The target is a cystatin domain-containing protein from tapeworms of the family Hymenolepididae. Its site combines largely nonpolar loops with a charged patch, and is addressed here by a helical minibinder of 94 residues.

Target sequence: MMPMCGGLTSPSRPTDDDLRILMPVVEKYLEEQCGQKPSSIKIVEVSRQIVAGVNYFAKVEHGGNVWHIRVHEQLPCYGGLVSVHSHKVAQPGDALDYF

Starting binder: SELPEYEEVKRMSRREILRLMREVVEEYGPEVAAAYFWRILRQMPLGFLRELRRDFEEEFRRERRPELRLFMEAMKAVFEAAMRAAEERERAAQ

Here is the predicted structure of the unmutated complex.
Amino acid sequence: MMPMCGGLTSPSRPTDDDLRILMPVVEKYLEEQCGQKPSSIKIVEVSRQIVAGVNYFAKVEHGGNVWHIRVHEQLPCYGGLVSVHSHKVAQPGDALDYF
Amino acid sequence: SELPEYEEVKRMSRREILRLMREVVEEYGPEVAAAYFWRILRQMPLGFLRELRRDFEEEFRRERRPELRLFMEAMKAVFEAAMRAAEERERAAQ
């Protein structure tokens, strides 16, 4: 189910395309935030919001923690930068929501 | 309304995709539409992208409505980036 464009999609397992976009910036962000490379990283779910770019809300398991991480991807005409906007600490059962 | 994901769009003809482009621009505006198609097109094979870009340029070149002209401008960058991604993907598979 893909309610799109302004609405947040239902969480789903990441696609290969999601992983290609998200994994590099998530890995870098977690290393920066935690002070060291995490022992494990798994993006378990992704919700997307199509705006004038793409917002990703990813449920990420890393080293026994669960974070929800918000990532923004710019349209190519704006440079195509992919960056982490923010995160919040979560529990495994917490639903991905807009934040 | 719900929009198709890549797996559904990849089965559509170029004409159907162009019709979808007009519908998405009309409903959501040009930048949202460009972002939607950016996610879709970057997953498509290079040969299809070349043909779609050609058909897109032919269909939209005479368009005068401001929202569609803005869409065209954003899509130029989208096609260039999507074709570059496809080239890299296809060369890596060889």
């Amino acid at each position: 189910m893909m309610p799109m464009c302004g609405g947040l999609t239902s969480p789903s397992r990441p696609t290969d395309d999601d992983l290609r976009i998200l994994m590099p910036v998530v890995e870098k962000y977690l290393e920066e935030q935690c002070g060291q490379k995490p022992s494990s990283i798994k993006i378990v779910e992704v919700s997307r919001q199509i705006v004038a770019g793409v917002n990703y809300f990813a449920k990420v398991e890393h080293g026994g923690n669960v974070w929800h991480i918000r990532v923004h991807e710019q349209l190519p005409c704006y440079g195509g930068l992919v960056s982490v906007h923010s995160h919040k600490v979560a529990q495994p059962g917490d639903a991905l929501d807009y934040f | 309304s719900e929009l198709p994901e890549y797996e559904e769009v990849k089965r559509m003809s170029r004409r159907e995709i162009l019709r979808l482009m007009r519908e998405v621009v009309e409903e959501y505006g040009p930048e949202v539409a460009a972002a939607y198609f950016w996610r879709i097109l970057r997953q498509m094979p290079l040969g299809f992208l070349r043909e779609l870009r050609r058909d897109f340029e032919e269909e939209f070149r005479r368009e005068r409505r401001p929202e569609l002209r803005l869409f065209m401008e954003a899509m130029k960058a989208v096609f260039e980036a999507a074709m570059r991604a496809a080239e890299e993907r296809e060369r890596a598979a060889q």

The site includes the target's N-terminal segment, M1 to C5, and its loops at V51 to G53 and L75 to Y78. Target strands supply R48, I50, V54, Y56 and E73, and a helix adds D17, R20 and I21. All structures and effects on binding below are computed estimates, not measurements. Each candidate modifies the working design, the best binder so far; residues are the binder's unless marked as the target's.

## Candidate 1

A35F, R39D and V78I alter three contacts: A35 lies against target G53 and L75, R39 against target V54 near R48, and V78 against target P76. With these substitutions, the binder is predicted to grip far worse. No reliable pose emerges. Phenylalanine may crowd the target loops, but the three effects cannot be separated.

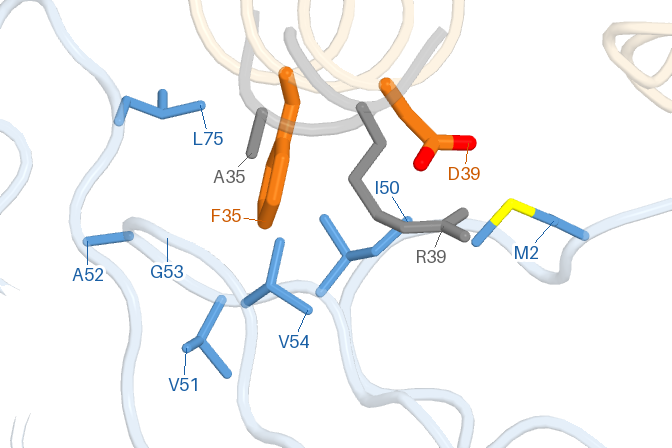
A35F and R39D near target I50, G53, V54 and L75, with old side chains gray, new ones orange and target residues blue. Each close-up shows one of several predicted models, with close polar atoms joined by dashes; only those that persist from model to model count as bonds in the text.

## Candidate 2

L3M, Y6W and A74L come next. L3 touches target M4, Y6 has no stable partner, and A74 grazes target C77. The variant is predicted to bind better and becomes the working design. M3 now meets target I50 and L74 rests on target C77, while W6 remains unengaged. Added nonpolar contact plausibly helps.

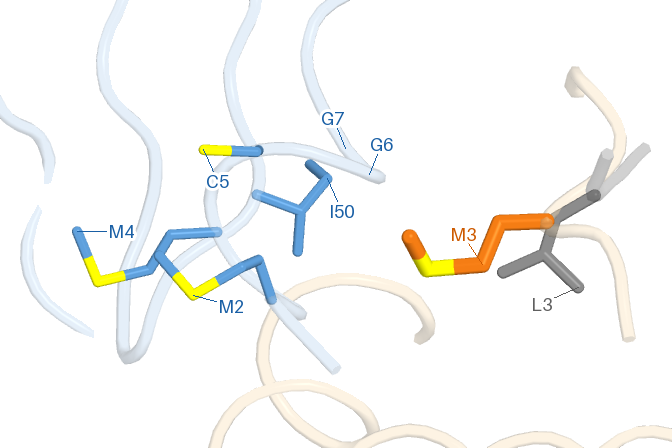
L3M beside target M2, M4, C5 and I50.

## Candidate 3

Y28S, E57R and E73R replace residues without lasting target contacts, although Y28 touches target C5 in the starting complex. Together they are predicted to benefit binding, and all are carried forward. S28 settles against target C5, while neither arginine engages. A small side chain may fit better here, though the altered charge could also contribute.

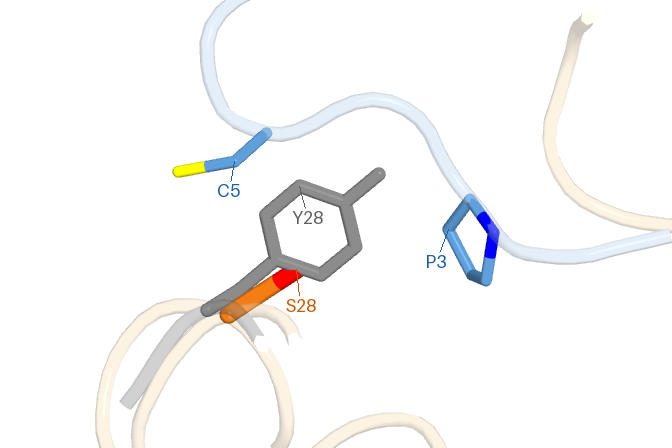
Y28S beside target P3 and C5.

## Candidate 4

M3L, S28Y and V32Y change residues touching target P3, M4 and I50 (M3), target C5 (S28), and target I50 and V51 (V32). With them, the modelled grip is worse. L3 and Y28 disengage, and Y32 keeps only target I50, suggesting a poorer fit along the target's N-terminal segment.

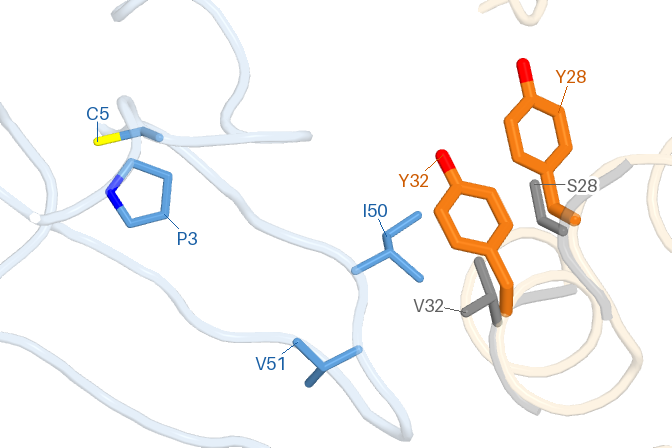
V32Y and S28Y near target P3, C5, I50 and V51.

## Candidate 5

E27F, R39N and L74M are combined. E27 grazes target M2 and P3, R39 touches target V54, and L74 touches target C77. The variant is predicted to bind worse. F27 finds no partner, N39 meets target I50, and M74 spans target C77 and Y78. Losses elsewhere may explain the result: V32 leaves target I50 and V51, and A34 leaves target L75.

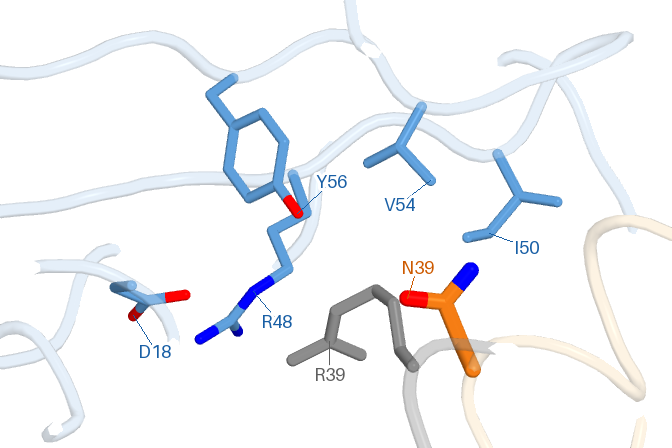
R39N among target R48, I50, V54 and Y56.

## Candidate 6

E2M replaces a glutamate that only brushes target M1, M2 and S10. It is predicted to be neutral for binding and is not kept. The methionine makes no lasting contact, so little seems gained or lost.

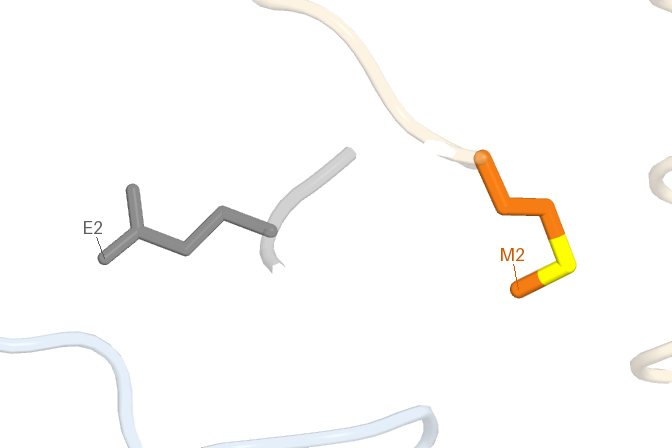
E2M, with the old binder laid onto the new pose and no target residue close enough to draw.

## Candidate 7

E23K, E31W and A77M follow. E23 has no partner, E31 touches target A52 and hydrogen-bonds to target Y78, and A77 lies on target P76 and C77. With these changes, the binder is expected to grip worse. W31 spreads over target A52, L75, C77 and Y78 without the hydrogen bond, and M77 loses target P76. The broader contact apparently fails to repay these losses.

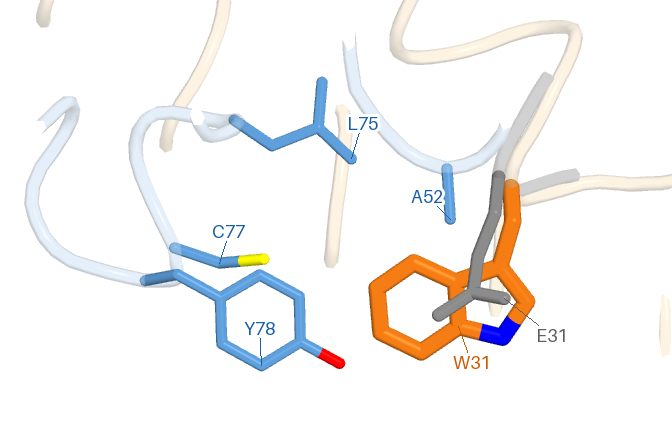
E31W beside target A52, L75, C77 and Y78.

## Candidate 8

E23R, A35E and Q43H alter the unengaged E23, the A35 contact with target G53 and L75, and the Q43 contact with target D17. The variant is predicted to bind far worse, with no dependable pose. As in candidate 1, position 35 is enlarged, hinting that its niche has little spare room; burying a charge would add to the cost.

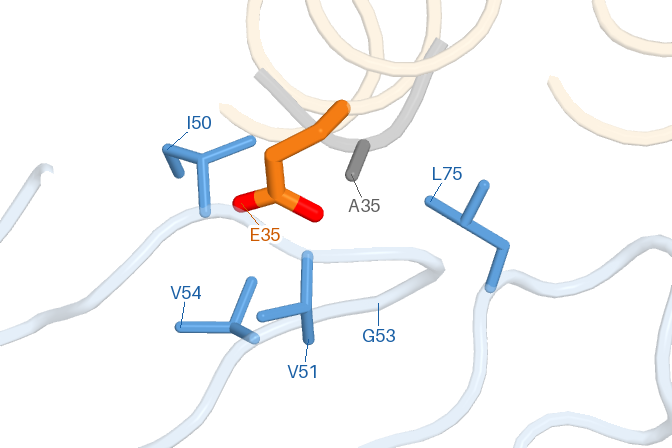
A35E near target V51, G53, V54 and L75.

## Candidate 9

S1G, S28Y and L68F are applied together. S1 brushes target P3 and M4, S28 touches target C5, and L68 has no target partner. The set is predicted to be detrimental to binding. Y28 still touches target C5, while G1 and F68 are unengaged, so the contacts offer no clear explanation.

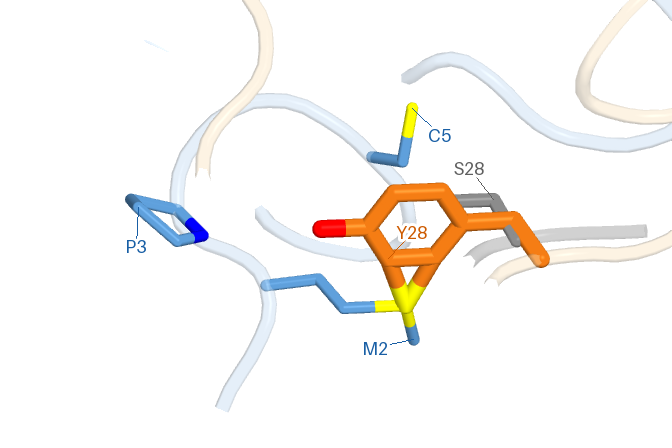
S28Y beside target M2, P3 and C5.

## Candidate 10

M3L alone replaces the methionine lying against target P3, M4 and I50. With it, the predicted grip is about the same, and M3 stays. Leucine holds none of these contacts steadily, suggesting that they contribute little.

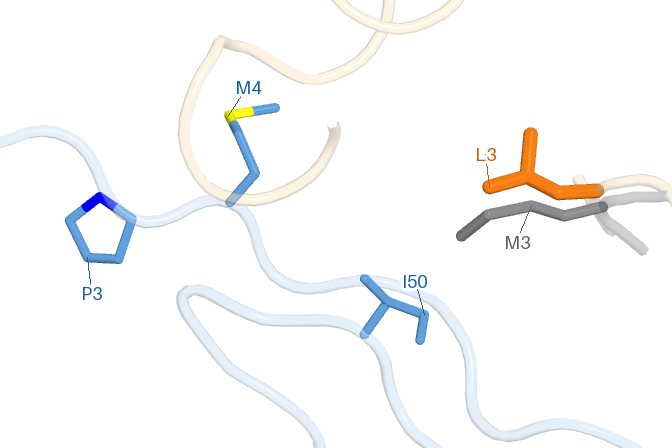
M3L near target P3, M4 and I50.

## Candidate 11

E5Q neutralizes a loop residue that grazes target R48. The variant is predicted to bind about as well and is not adopted. Q5 touches target M1 and hydrogen-bonds to its backbone, but a bond to a presumably mobile chain end may be worth little.

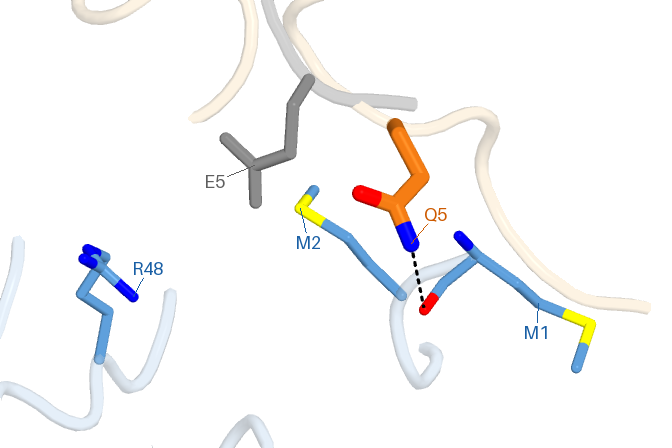
E5Q near target M1, M2 and R48.

## Candidate 12

S1G, M3L and S28Y all face the target's N-terminal segment: S1 and M3 lie by target P3 and M4, and S28 by target C5. Together they are predicted to harm binding. G1 and L3 make only glancing contacts, Y28 retains target C5, and V32 loses target I50. Suspicion falls on S28Y, shared with candidates 4 and 9, though it is not isolated.

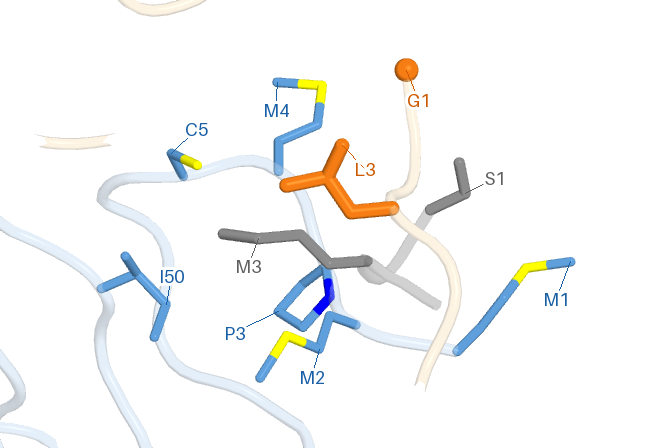
M3L and S1G beside target M1 to C5 and I50.

## Candidate 13

R39V replaces the arginine that touches target V54 and sits near the likewise positive target R48. With this substitution, the binder is predicted to grip better and becomes the working design. V39 only brushes target I50 and V54, so relief of repulsion is a likelier cause than new packing. Aspartate and asparagine also remove the positive charge, but their polarity or their accompanying substitutions may outweigh that benefit.

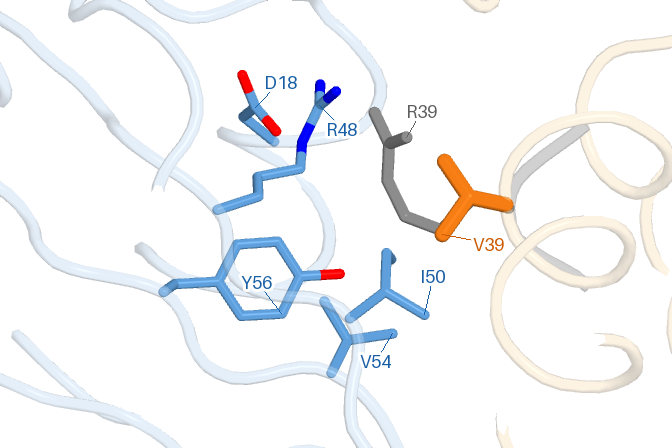
R39V among target R48, I50, V54 and Y56.

## Candidate 14

S1G changes a serine whose backbone now hydrogen-bonds to that of target M4. The variant is expected to bind about as well, and S1 stays. Glycine merely grazes target M4, so the bond appears dispensable. This adds to the case against S28Y in candidate 12.

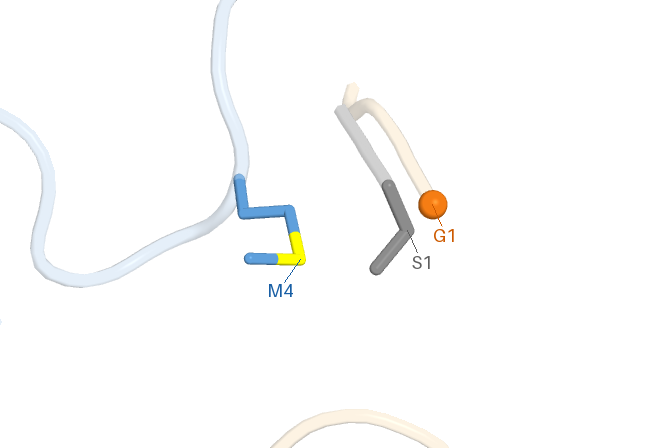
S1G beside target M4.

## Candidate 15

V39A, Q43G and A77E alter V39, lightly touching target I50 and V54; Q43, on target D17; and A77, on target P76 and C77. They are predicted to be strongly detrimental to binding. A39 and G43 make only faint contacts, E77 keeps both partners, and R42 loses its salt bridge to target D17. Glycine may loosen the helix beside R42, while glutamate presses a charge against a nonpolar surface.

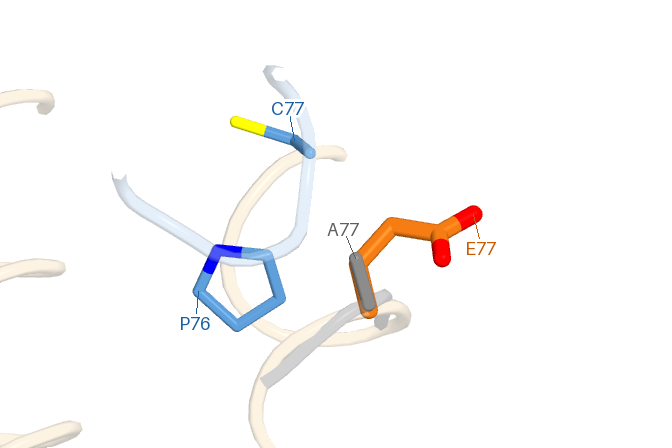
A77E beside target P76 and C77.

## Candidate 16

S1A, M3K and R42K are combined. S1 and M3 form backbone hydrogen bonds with target M4 and M2, respectively. R42 makes salt bridges with target D17 and E73, hydrogen-bonds to target Y56 and touches target I21. With these substitutions, the computed grip is far worse. Both backbone bonds disappear, although K3 touches target M2. K42 keeps the salt bridges and hydrogen bond but loses target I21. Lysine may be a poor substitute for arginine's broad, flat guanidinium group, but the N-terminal changes could share the blame.

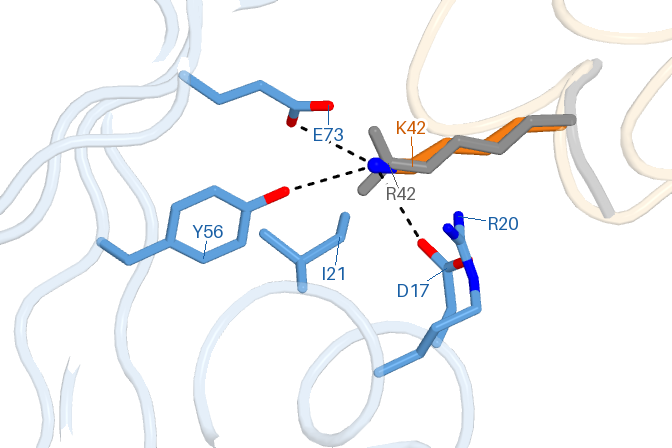
R42K among target D17, R20, I21, Y56 and E73.

## Candidate 17

Y36W enlarges an aromatic residue resting on target M2. The variant is predicted to bind about as well and is not retained. W36 touches target C5 and I50 instead, apparently an even exchange of nonpolar contacts.

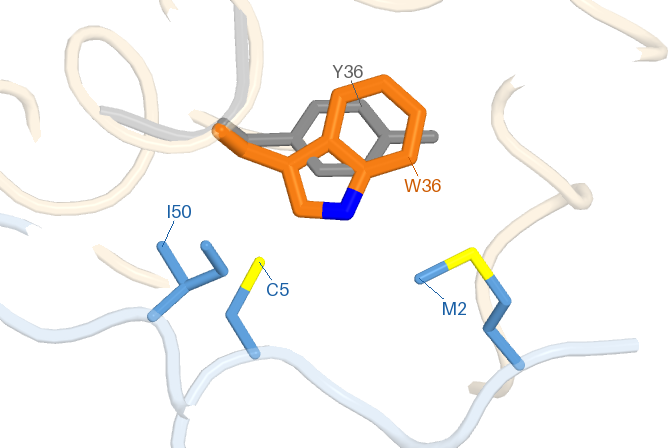
Y36W near target M2, C5 and I50.

## Candidate 18

E2D, Q43M and L74Q change E2, on target M1; Q43, on target D17; and L74, on target C77 and Y78. The set is predicted to weaken binding. D2 only brushes the target, M43 disengages and R42 loses target I21. Q74 gains a hydrogen bond to target Y78, seemingly too little to compensate.

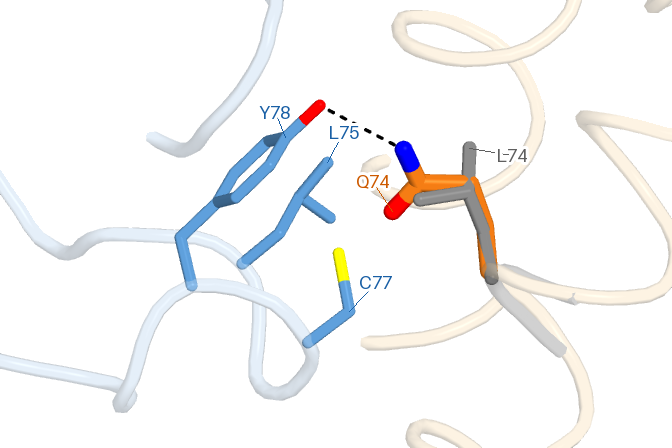
L74Q beside target L75, C77 and Y78.

## What the target asks of a binder

The best design is candidate 13, predicted to bind far better than the starting binder. It carries L3M, Y6W, Y28S, R39V, E57R, E73R and A74L.

Final binder: SEMPEWEEVKRMSRREILRLMREVVEESGPEVAAAYFWVILRQMPLGFLRELRRDFREEFRRERRPELRLFMRLMKAVFEAAMRAAEERERAAQ

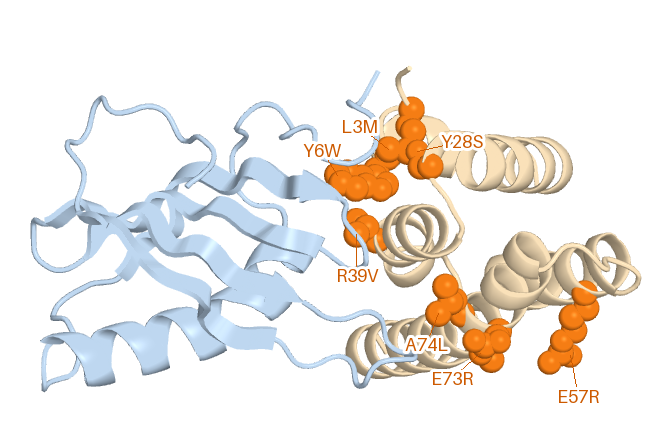
The final complex, with the target pale blue, the binder pale orange and side chains that differ from the start as orange spheres.

The predictions favor a close nonpolar fit around the target's loops. In the binder's third helix, V32 covers target C5 and V51, while the small A34 and A35 lie against target L75. In the fifth, L74, A77, V78 and A81 cover target P76 to Y78. W6, initially unengaged, now touches target M2, T9, R48 and I50.

Matched polar groups complete the modelled interface: E31 bonds to target Y78, W38 to target E73, and R42 to target D17, Y56 and E73, with Q43 alongside. The clearest single preference is for valine over arginine at position 39, near target R48. Serine appears preferable to tyrosine at 28, whereas the single substitutions at 1, 2, 3, 5 and 36 matter little.

On the less certain evidence of combined substitutions, the predictions disfavor bulk at 31, 32, 35 and 77, negative charge at 35 and 77, and disturbance of R42 or its neighbor Q43.